# A nanobody against the transcriptional regulator MraZ

The target was MraZ, a transcriptional regulator from Gammaproteobacteria. The site was a largely helical, hydrophobic surface bordered by loops, and the binder was a 123-residue nanobody.

Target sequence: MLFFRGINSINMDAKGRLAIPKRYRESIAEASENQLVATIDLHSPCLLIYTMDEWEVIERKLMSLPNMDPQARLVQRLLLGHASEMEMDGQGRVLLPSLLREHAKLEKEAILLGQGNKFELWSQEAWDASRPEMLDSASVGDVSESLSSLSL

Starting nanobody: EVQLVESGGGLVQAGGSLRLFCAASGFTGDIEVDSWLRQAPGKRREWVALIISENFIYYADSVKDRFTISRDNAKNTVSLQMNSLKPEDTAIYFCARLFIDLSGVRGSVREYWGQGTQVTVSS

Computed backbone of the complex, before any changes:
Amino acid sequence: MLFFRGINSINMDAKGRLAIPKRYRESIAEASENQLVATIDLHSPCLLIYTMDEWEVIERKLMSLPNMDPQARLVQRLLLGHASEMEMDGQGRVLLPSLLREHAKLEKEAILLGQGNKFELWSQEAWDASRPEMLDSASVGDVSESLSSLSL
Amino acid sequence: EVQLVESGGGLVQAGGSLRLFCAASGFTGDIEVDSWLRQAPGKRREWVALIISENFIYYADSVKDRFTISRDNAKNTVSLQMNSLKPEDTAIYFCARLFIDLSGVRGSVREYWGQGTQVTVSS
């Protein structure tokens, strides 16, 4: 079971390549033979990046949703339609498709955030803009019921 | 338990405006899709507007540019601002919330509906 964590400042080159931090590379290679999948996030202005084995679980769940529900079909189309396979090379780099880079407004500076079974990839600008909002939500108790039931 | 309660309906003259509110209580899931639908007398229920997030908002052609859907996550409310109202907008308006939950072994969908609020547009 993969548990990615940590905030990493990274750089993207002009062709849309970025290097995955070294501490994650062995786990990715072992889990999925360096295969990753990137797609959009429906809520935040970022990309979601999964190892292929984790993506296949998510994909199967999405395909099991009732197709007669127009709202569920829309969510399927958005998430599956933007999904793009990537392979991490010998230097730990992946190439992000231009469509996904445009969606997340990625430029040279980016933030790669480990979030358990996935990464979030943010432009530096979007990350900086979102941090005050994230802190405000936590401080005013805008917390899901599941998270609220956890005792620290 | 999820409960949805609509408010803000009423009688308004053509060309006027109304703002509908949908107050939601209870648990939220992984992916939340909020909608407004309406049903005119003798007609089938039709969708009006839908929001997943600020970047994914959709409108029926008949209300595009006149209606605006928005969500306030802090208050767990969804609103529908209705401008330039026409007699054909007369209907019972319903809010609906659909949760898509991917946390379990299988994906699941749950759908909740409010009781509706009447909007009447006089000519």

The nanobody's CDR1 and CDR2 loops faced the region around target Leu42, Gln71 and Leu74, while CDR3 ran along the target from Lys61 to Val75. Numbering is sequential along each chain and follows no antibody scheme, and residues not marked as the target's belong to the binder. All structures and effects described here were computed predictions, not measurements.

## CDR2 at target Leu74

The first trial made p.Tyr58Pro, replacing a CDR2 ring that rested against target Leu74. Were the binder to take this on, the predicted result would be a large loss of binding. The model could no longer place it reliably. Proline removes both the aromatic ring and a backbone NH, so it may have cost local structure as well as a contact.

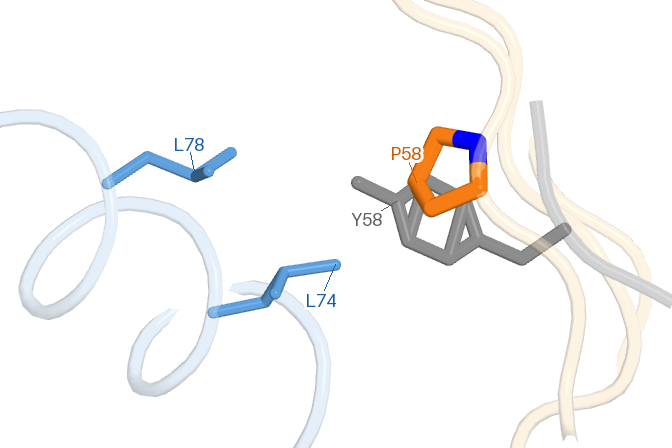
The p.Tyr58Pro mutation beside target Leu74 and Leu78, with the old side chain gray, the new one orange and target residues blue, as in all close-ups. Only one of the repeated predictions is pictured each time, with dashes for its possible hydrogen bonds; a bond that most other predictions lack is treated as absent in the text.

Trial 2 returned to the starting design with p.Leu50Phe, at another CDR2 residue lying against target Leu74. Predicted binding with this mutation held about level, and it was not kept. Phe50 reached target Gln71 as well as Leu74, and backbone hydrogen bonds appeared from Glu32 and Ile52 to target His43, but Ile31 left target Leu42. There seemed to be room for a larger hydrophobe, without net benefit.

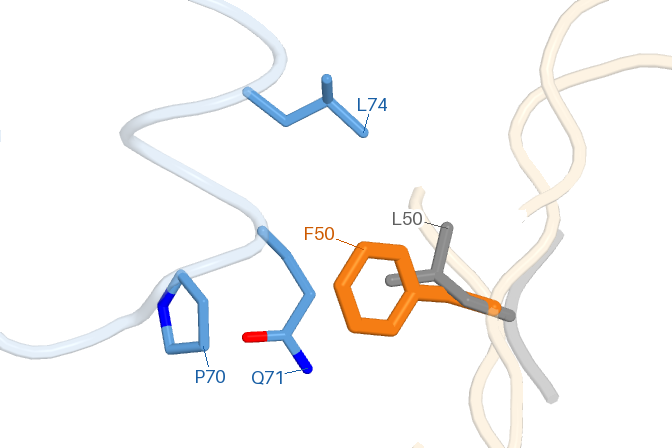
The p.Leu50Phe mutation with target Pro70, Gln71 and Leu74.

## CDR3 along target Lys61 to Pro66, and neighbouring contacts

Trial 3 combined p.Val33Ile + p.Gly104Ala + p.Val109Phe. Val33 touched target Gln71, the Gly104 backbone hydrogen-bonded to target Lys61, and Val109 sat against target Leu65 and Pro66. The computation gave weaker binding than for the starting design. Ile33 and Ala104 kept the old contacts, but Phe109 now met target Pro66 and Asp69, and Ile100 lost target Ala72. The bulky ring may have displaced CDR3, though no mutation was tested alone.

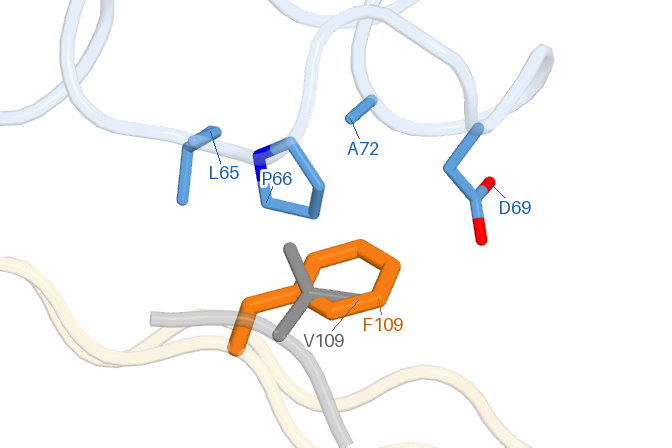
The p.Val109Phe mutation with target Leu65, Pro66, Asp69 and Ala72.

Trial 4 made p.Phe56Tyr + p.Ser103Gly + p.Gly107Asp. Phe56 lay among target Ile40, Leu42 and Leu78, Ser103 grazed target Lys61, and the Gly107 backbone bonded to target Ser64. With these mutations, the modelled hold on the target loosened. Tyr56 kept its neighbours, but Asp107 lost the hydrogen bond, and despite a few gains elsewhere, Ile100, Leu102 and Val109 came away from target Ala72, Lys61 and Pro66, respectively. Glycine permits unusual backbone angles, so adding one and removing another may have reshaped CDR3.

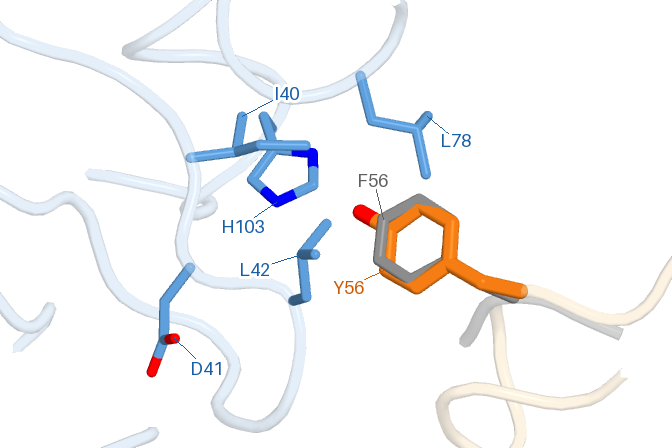
The p.Phe56Tyr mutation with target Ile40, Asp41, Leu42, Leu78 and His103.

Trial 5 tried p.Ser35Thr + p.Leu102Tyr + p.Val105Glu. Ser35 and Val105 only brushed target Gln71 and Lys61, respectively, whereas Leu102 nestled against target Lys61 and Leu62 and bonded to that lysine through its backbone. If these were introduced, binding was expected to weaken sharply. No dependable bound arrangement emerged. A tyrosine too large for the leucine's seat is one possible cause, and the starting design remained the best design so far.

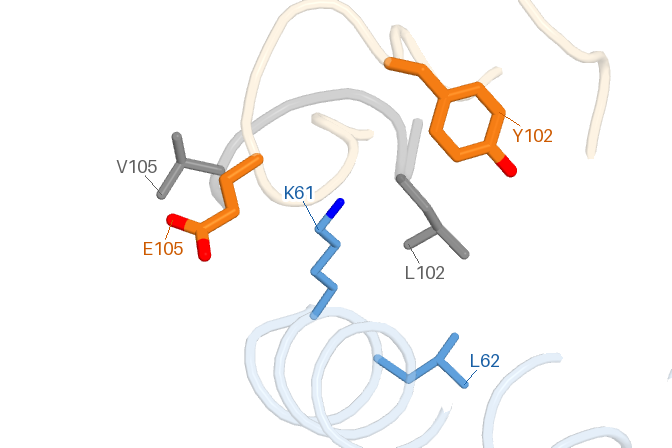
The p.Leu102Tyr + p.Val105Glu mutations laid onto the earlier design's pose, beside target Lys61 and Leu62.

## The target's Leu42 to Pro45 loop and the helical face

Trial 6 made p.Asn55Trp, at a CDR2 residue with no consistent contact to the target. The prediction: a better binder. Trp55 lay across target His43, Ser44 and Pro45, where its broad indole probably covered loop surface that asparagine could not reach. This became the best design so far.

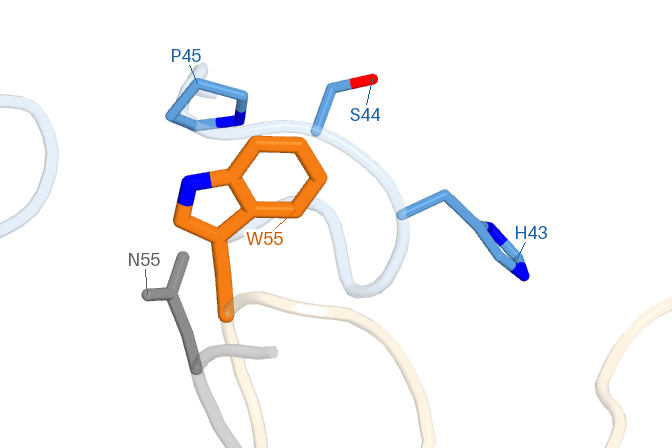
The p.Asn55Trp mutation with target His43, Ser44 and Pro45.

Trial 7 added p.Asp30Glu + p.Leu50Ala + p.Leu102Asn to that design. Asp30 skimmed target His43, Leu50 touched target Leu74, and Leu102 engaged target Lys61 and Leu62. Were the binder to adopt all three, the predicted result would be a severe loss of binding. The model found no convincing placement. Removing hydrophobic leucines from two separate parts of the interface is a likely explanation.

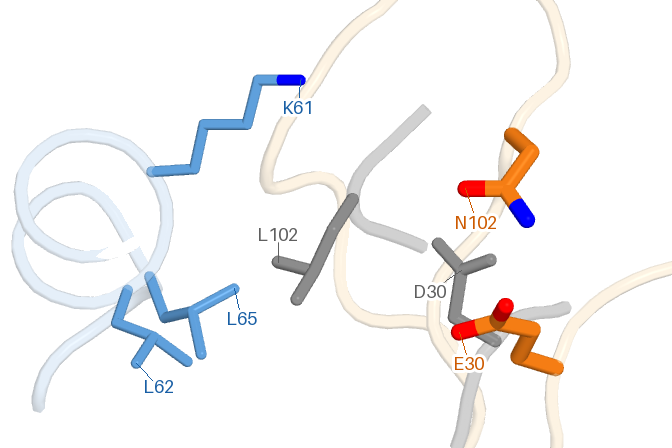
The p.Asp30Glu + p.Leu102Asn mutations laid onto the earlier design's pose, with target Lys61, Leu62 and Leu65.

Trial 8 made p.Ser53Trp + p.Val105Gly + p.Gly107Asp. Ser53 hydrogen-bonded to the backbone of target Leu42, Val105 was just within reach of target Lys61, and Gly107 bonded to target Ser64. Predicted binding with this set worsened greatly, and the binder's position became uncertain. Tryptophan may not have fitted where serine approached the target backbone, and Asp107 had already appeared in one weaker variant.

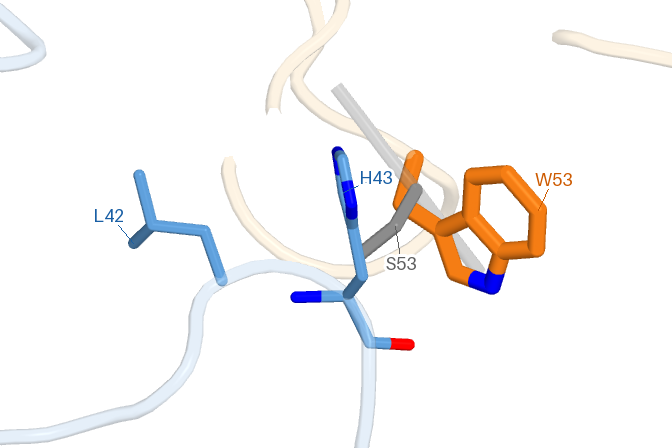
The p.Ser53Trp mutation with target Leu42 and His43.

Trial 9, p.Trp55Arg, replaced the indole covering target His43, Ser44 and Pro45. Binding was computed to be weaker than with tryptophan. Arg55 touched the same residues, but among other shifts Ser53 lost its bond to target Leu42 and Leu98 left target Gln71. Reaching the loop was apparently not enough, and a rigid aromatic face seemed to suit it better than a flexible, charged chain.

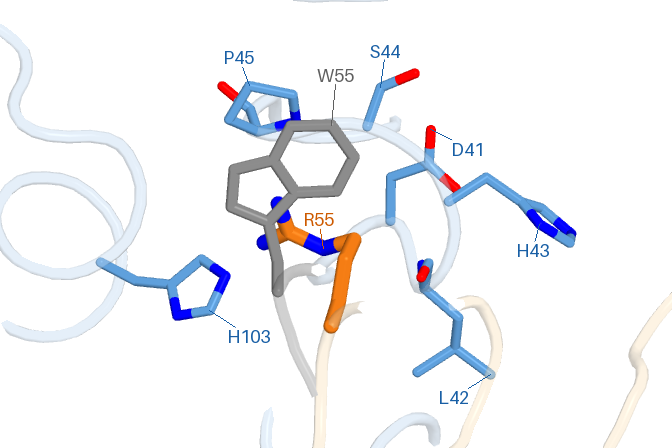
The p.Trp55Arg mutation with target Asp41 through Pro45 and His103.

Trial 10 combined p.Leu50Gln + p.Leu98Lys + p.Val109Asn. Leu50 contacted target Leu74, Leu98 lay against target Asp69 and Gln71, and Val109 met target Pro66. With these mutations, the predicted hold loosened drastically, leaving no trustworthy complex to inspect. All three exchanged a hydrophobe for a polar or charged group, which probably cost more than a lysine near target Asp69 could repay. The best design so far still carried only p.Asn55Trp.

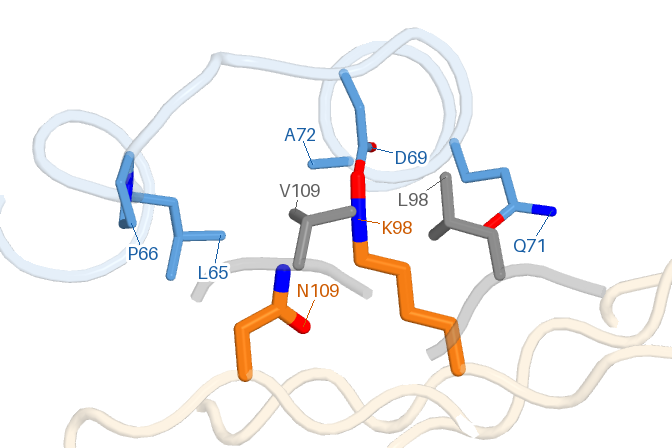
The p.Leu98Lys + p.Val109Asn mutations with target Leu65, Pro66, Asp69, Gln71 and Ala72.

## Target Asp69 and Gln71, and the edge at His43

Trial 11 made p.Glu111Arg, at a CDR3 carboxylate that sat close to the like-charged target Asp69. If this was introduced, binding was expected to improve. Arg111 formed a salt bridge with target Asp69 and a hydrogen bond to target Gln71. Ser35 also bonded to that glutamine, and Leu98 reached target Ala72. Relieving the repulsion plausibly let this region settle together, and the mutation was carried forward alongside Trp55.

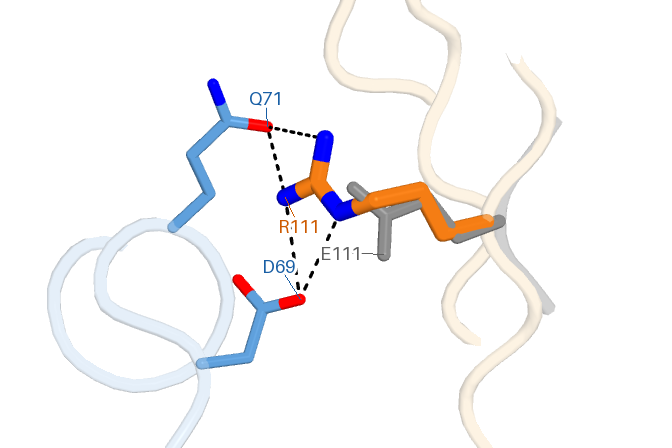
The p.Glu111Arg mutation with target Asp69 and Gln71, the old binder laid onto the new pose.

Trial 12 tried p.Thr28Asn + p.Glu32Asn + p.Ser53Met. Thr28 had no regular partner on the target, Glu32 grazed target His43, and Ser53 bonded to the backbone of target Leu42. The model's verdict: a worse binder. Neither asparagine engaged the target, while Met53 leaned on target Leu42 and His43 without the hydrogen bond. Losing the hydroxyl may have outweighed a new bond from Trp55 to the backbone of target His43 and a contact between Ile52 and target Leu74.

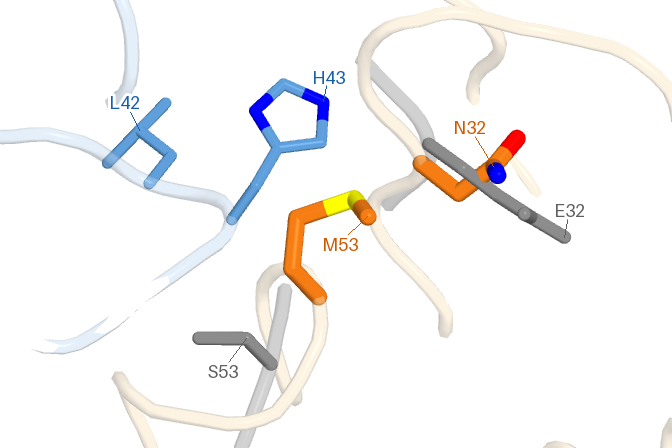
The p.Glu32Asn + p.Ser53Met mutations with target Leu42 and His43.

Trial 13, p.Arg111Asn, replaced the arginine that paired with target Asp69 and bonded to target Gln71. Were the binder to take it on, the predicted result would be essentially no change in binding. Asn111 hydrogen-bonded to target Asp69, while the contacts that Ser35 and Leu98 had gained with arginine disappeared. Since a neutral amide did about as well, the earlier gain probably came mostly from removing the negative charge. Arg111 was retained.

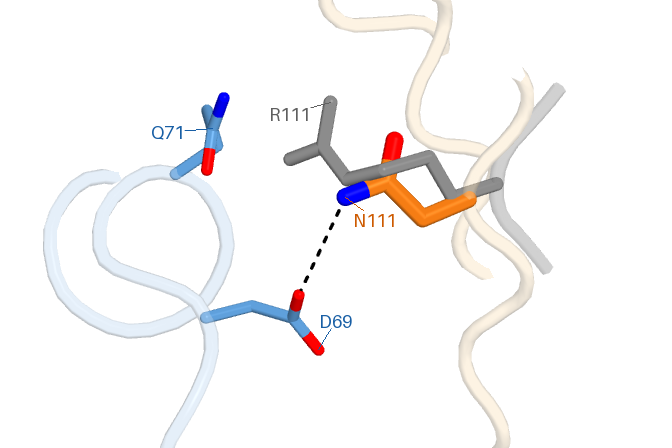
The p.Arg111Asn mutation with target Asp69 and Gln71.

## CDR2 around target Leu42 and Leu78

Trial 14 made p.Phe56Ser, removing a ring that by now touched target Ile40, Leu42, Leu78 and His103. Predicted binding with serine held roughly steady. Ser56 stayed against target Leu42 and hydrogen-bonded to its backbone, while Tyr58 moved from target Leu74 to Leu78. These adjustments may have compensated, so a well-surrounded side chain need not be indispensable. The best design so far kept Phe56.

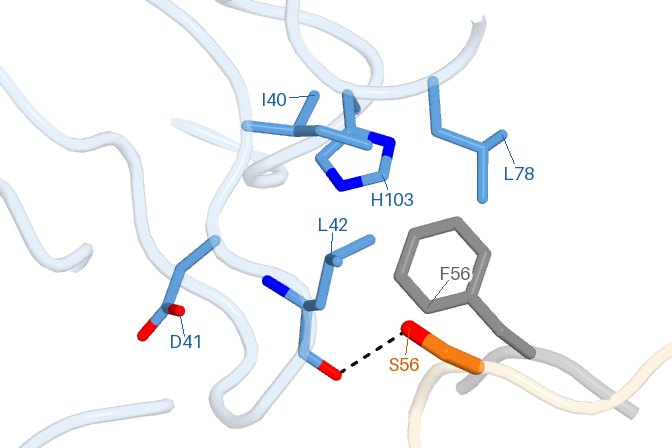
The p.Phe56Ser mutation with target Ile40, Asp41, Leu42, Leu78 and His103.

Trial 15 combined p.Ile52Leu + p.Trp55Pro + p.Arg106Pro. Ile52 touched target Leu42, Trp55 covered target His43 to Pro45, and Arg106 brushed target Lys61 and Ser64. The computation gave much weaker binding. Leu52 kept target Leu42 and added Val75, but Pro55 abandoned the loop and merely grazed target His103, and Leu98 lost target Gln71 and Ala72. Losing the indole probably contributed, as the single mutations at position 55 suggested, and the prolines may also have strained their loops.

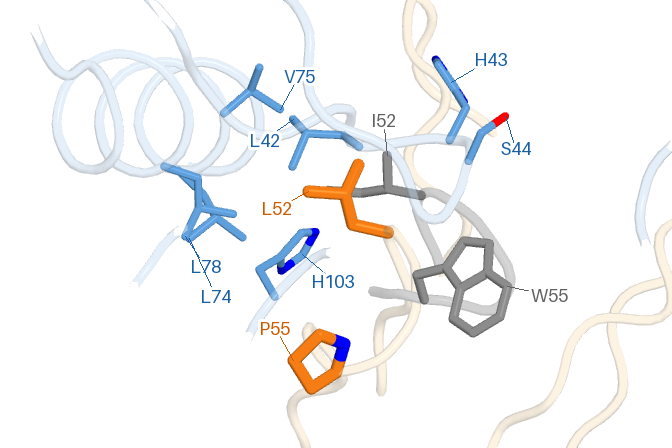
The p.Ile52Leu + p.Trp55Pro mutations with target Leu42, His43, Ser44, Leu74, Val75, Leu78 and His103.

## CDR3 beside target Pro66 and Lys61

Trial 16 made p.Phe99Val + p.Ser108Thr + p.Val109Ala. Phe99 made no persistent contact with the target, Ser108 lightly touched target Leu65, and Val109 rested on target Pro66. With these mutations, the modelled hold tightened, and all three joined the best design so far. Their contacts were unchanged, and the only addition was between Ile52 and target Leu74. The contacts do not really explain this gain, and no single mutation can be credited.

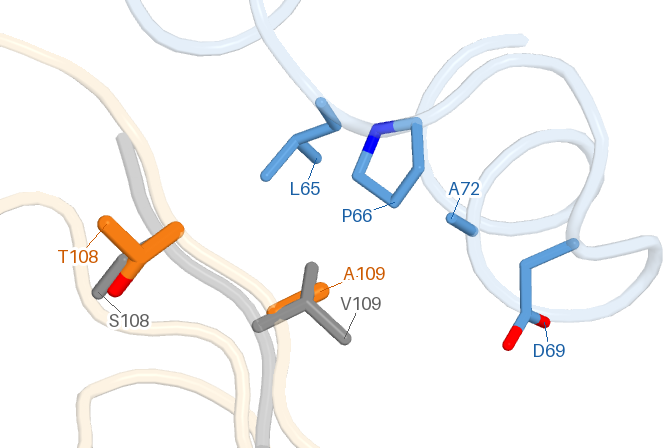
The p.Ser108Thr + p.Val109Ala mutations with target Leu65, Pro66, Asp69 and Ala72.

Trial 17 made p.Gly104Pro, at the glycine whose backbone bonded to target Lys61. If proline was introduced here, binding was expected to weaken, and the mutation was not kept. The hydrogen bond survived, so the contacts offer no explanation. Proline may have restricted a turn that glycine made easily.

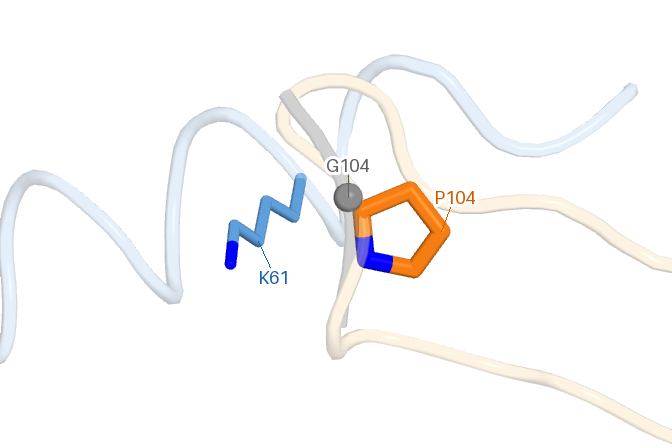
The p.Gly104Pro mutation with target Lys61.

## The whole interface

The best design overall came from trial 16 and carried p.Asn55Trp + p.Phe99Val + p.Ser108Thr + p.Val109Ala + p.Glu111Arg. It was predicted to bind far better than the starting nanobody, with a confidently modelled interface.

Final nanobody: EVQLVESGGGLVQAGGSLRLFCAASGFTGDIEVDSWLRQAPGKRREWVALIISEWFIYYADSVKDRFTISRDNAKNTVSLQMNSLKPEDTAIYFCARLVIDLSGVRGTARRYWGQGTQVTVSS

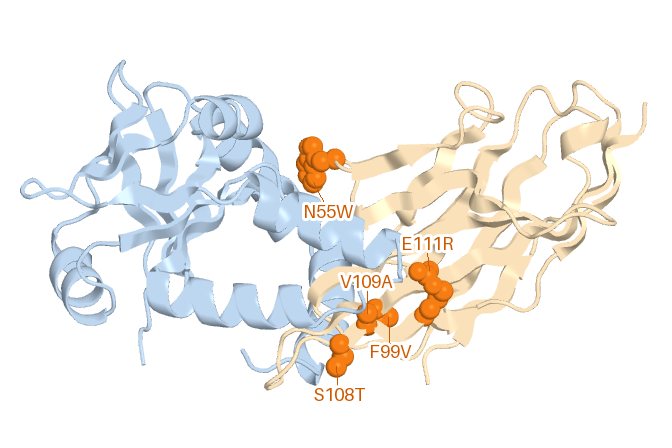
The whole final complex, with the target pale blue, the binder pale orange and the side chains that differ from the start as orange spheres.

Against this target, the predictions favored a hydrophobic centre: Ile31, Leu50, Ile52 and Tyr58 over target Leu42, Leu74 and Val75, with Leu98, Ile100 and Leu102 along the target stretch from Lys61 to Val75. The clearest preferences, each isolated by single mutations, were tryptophan at position 55, against target His43 to Pro45, and a positive or neutral polar residue at 111, beside target Asp69. Position 50 tolerated phenylalanine, and 56 tolerated serine.

The predictions also favored glycine at 104 and, with less certainty because the mutations came in groups, a small hydrogen-bonding serine at 53, glycine at 107 and a small hydrophobe at 109. They argued against an acid at 111 and proline at 58 or 104, and against combinations that put bulk at 53 or 109 or replaced the interface leucines with small or polar residues.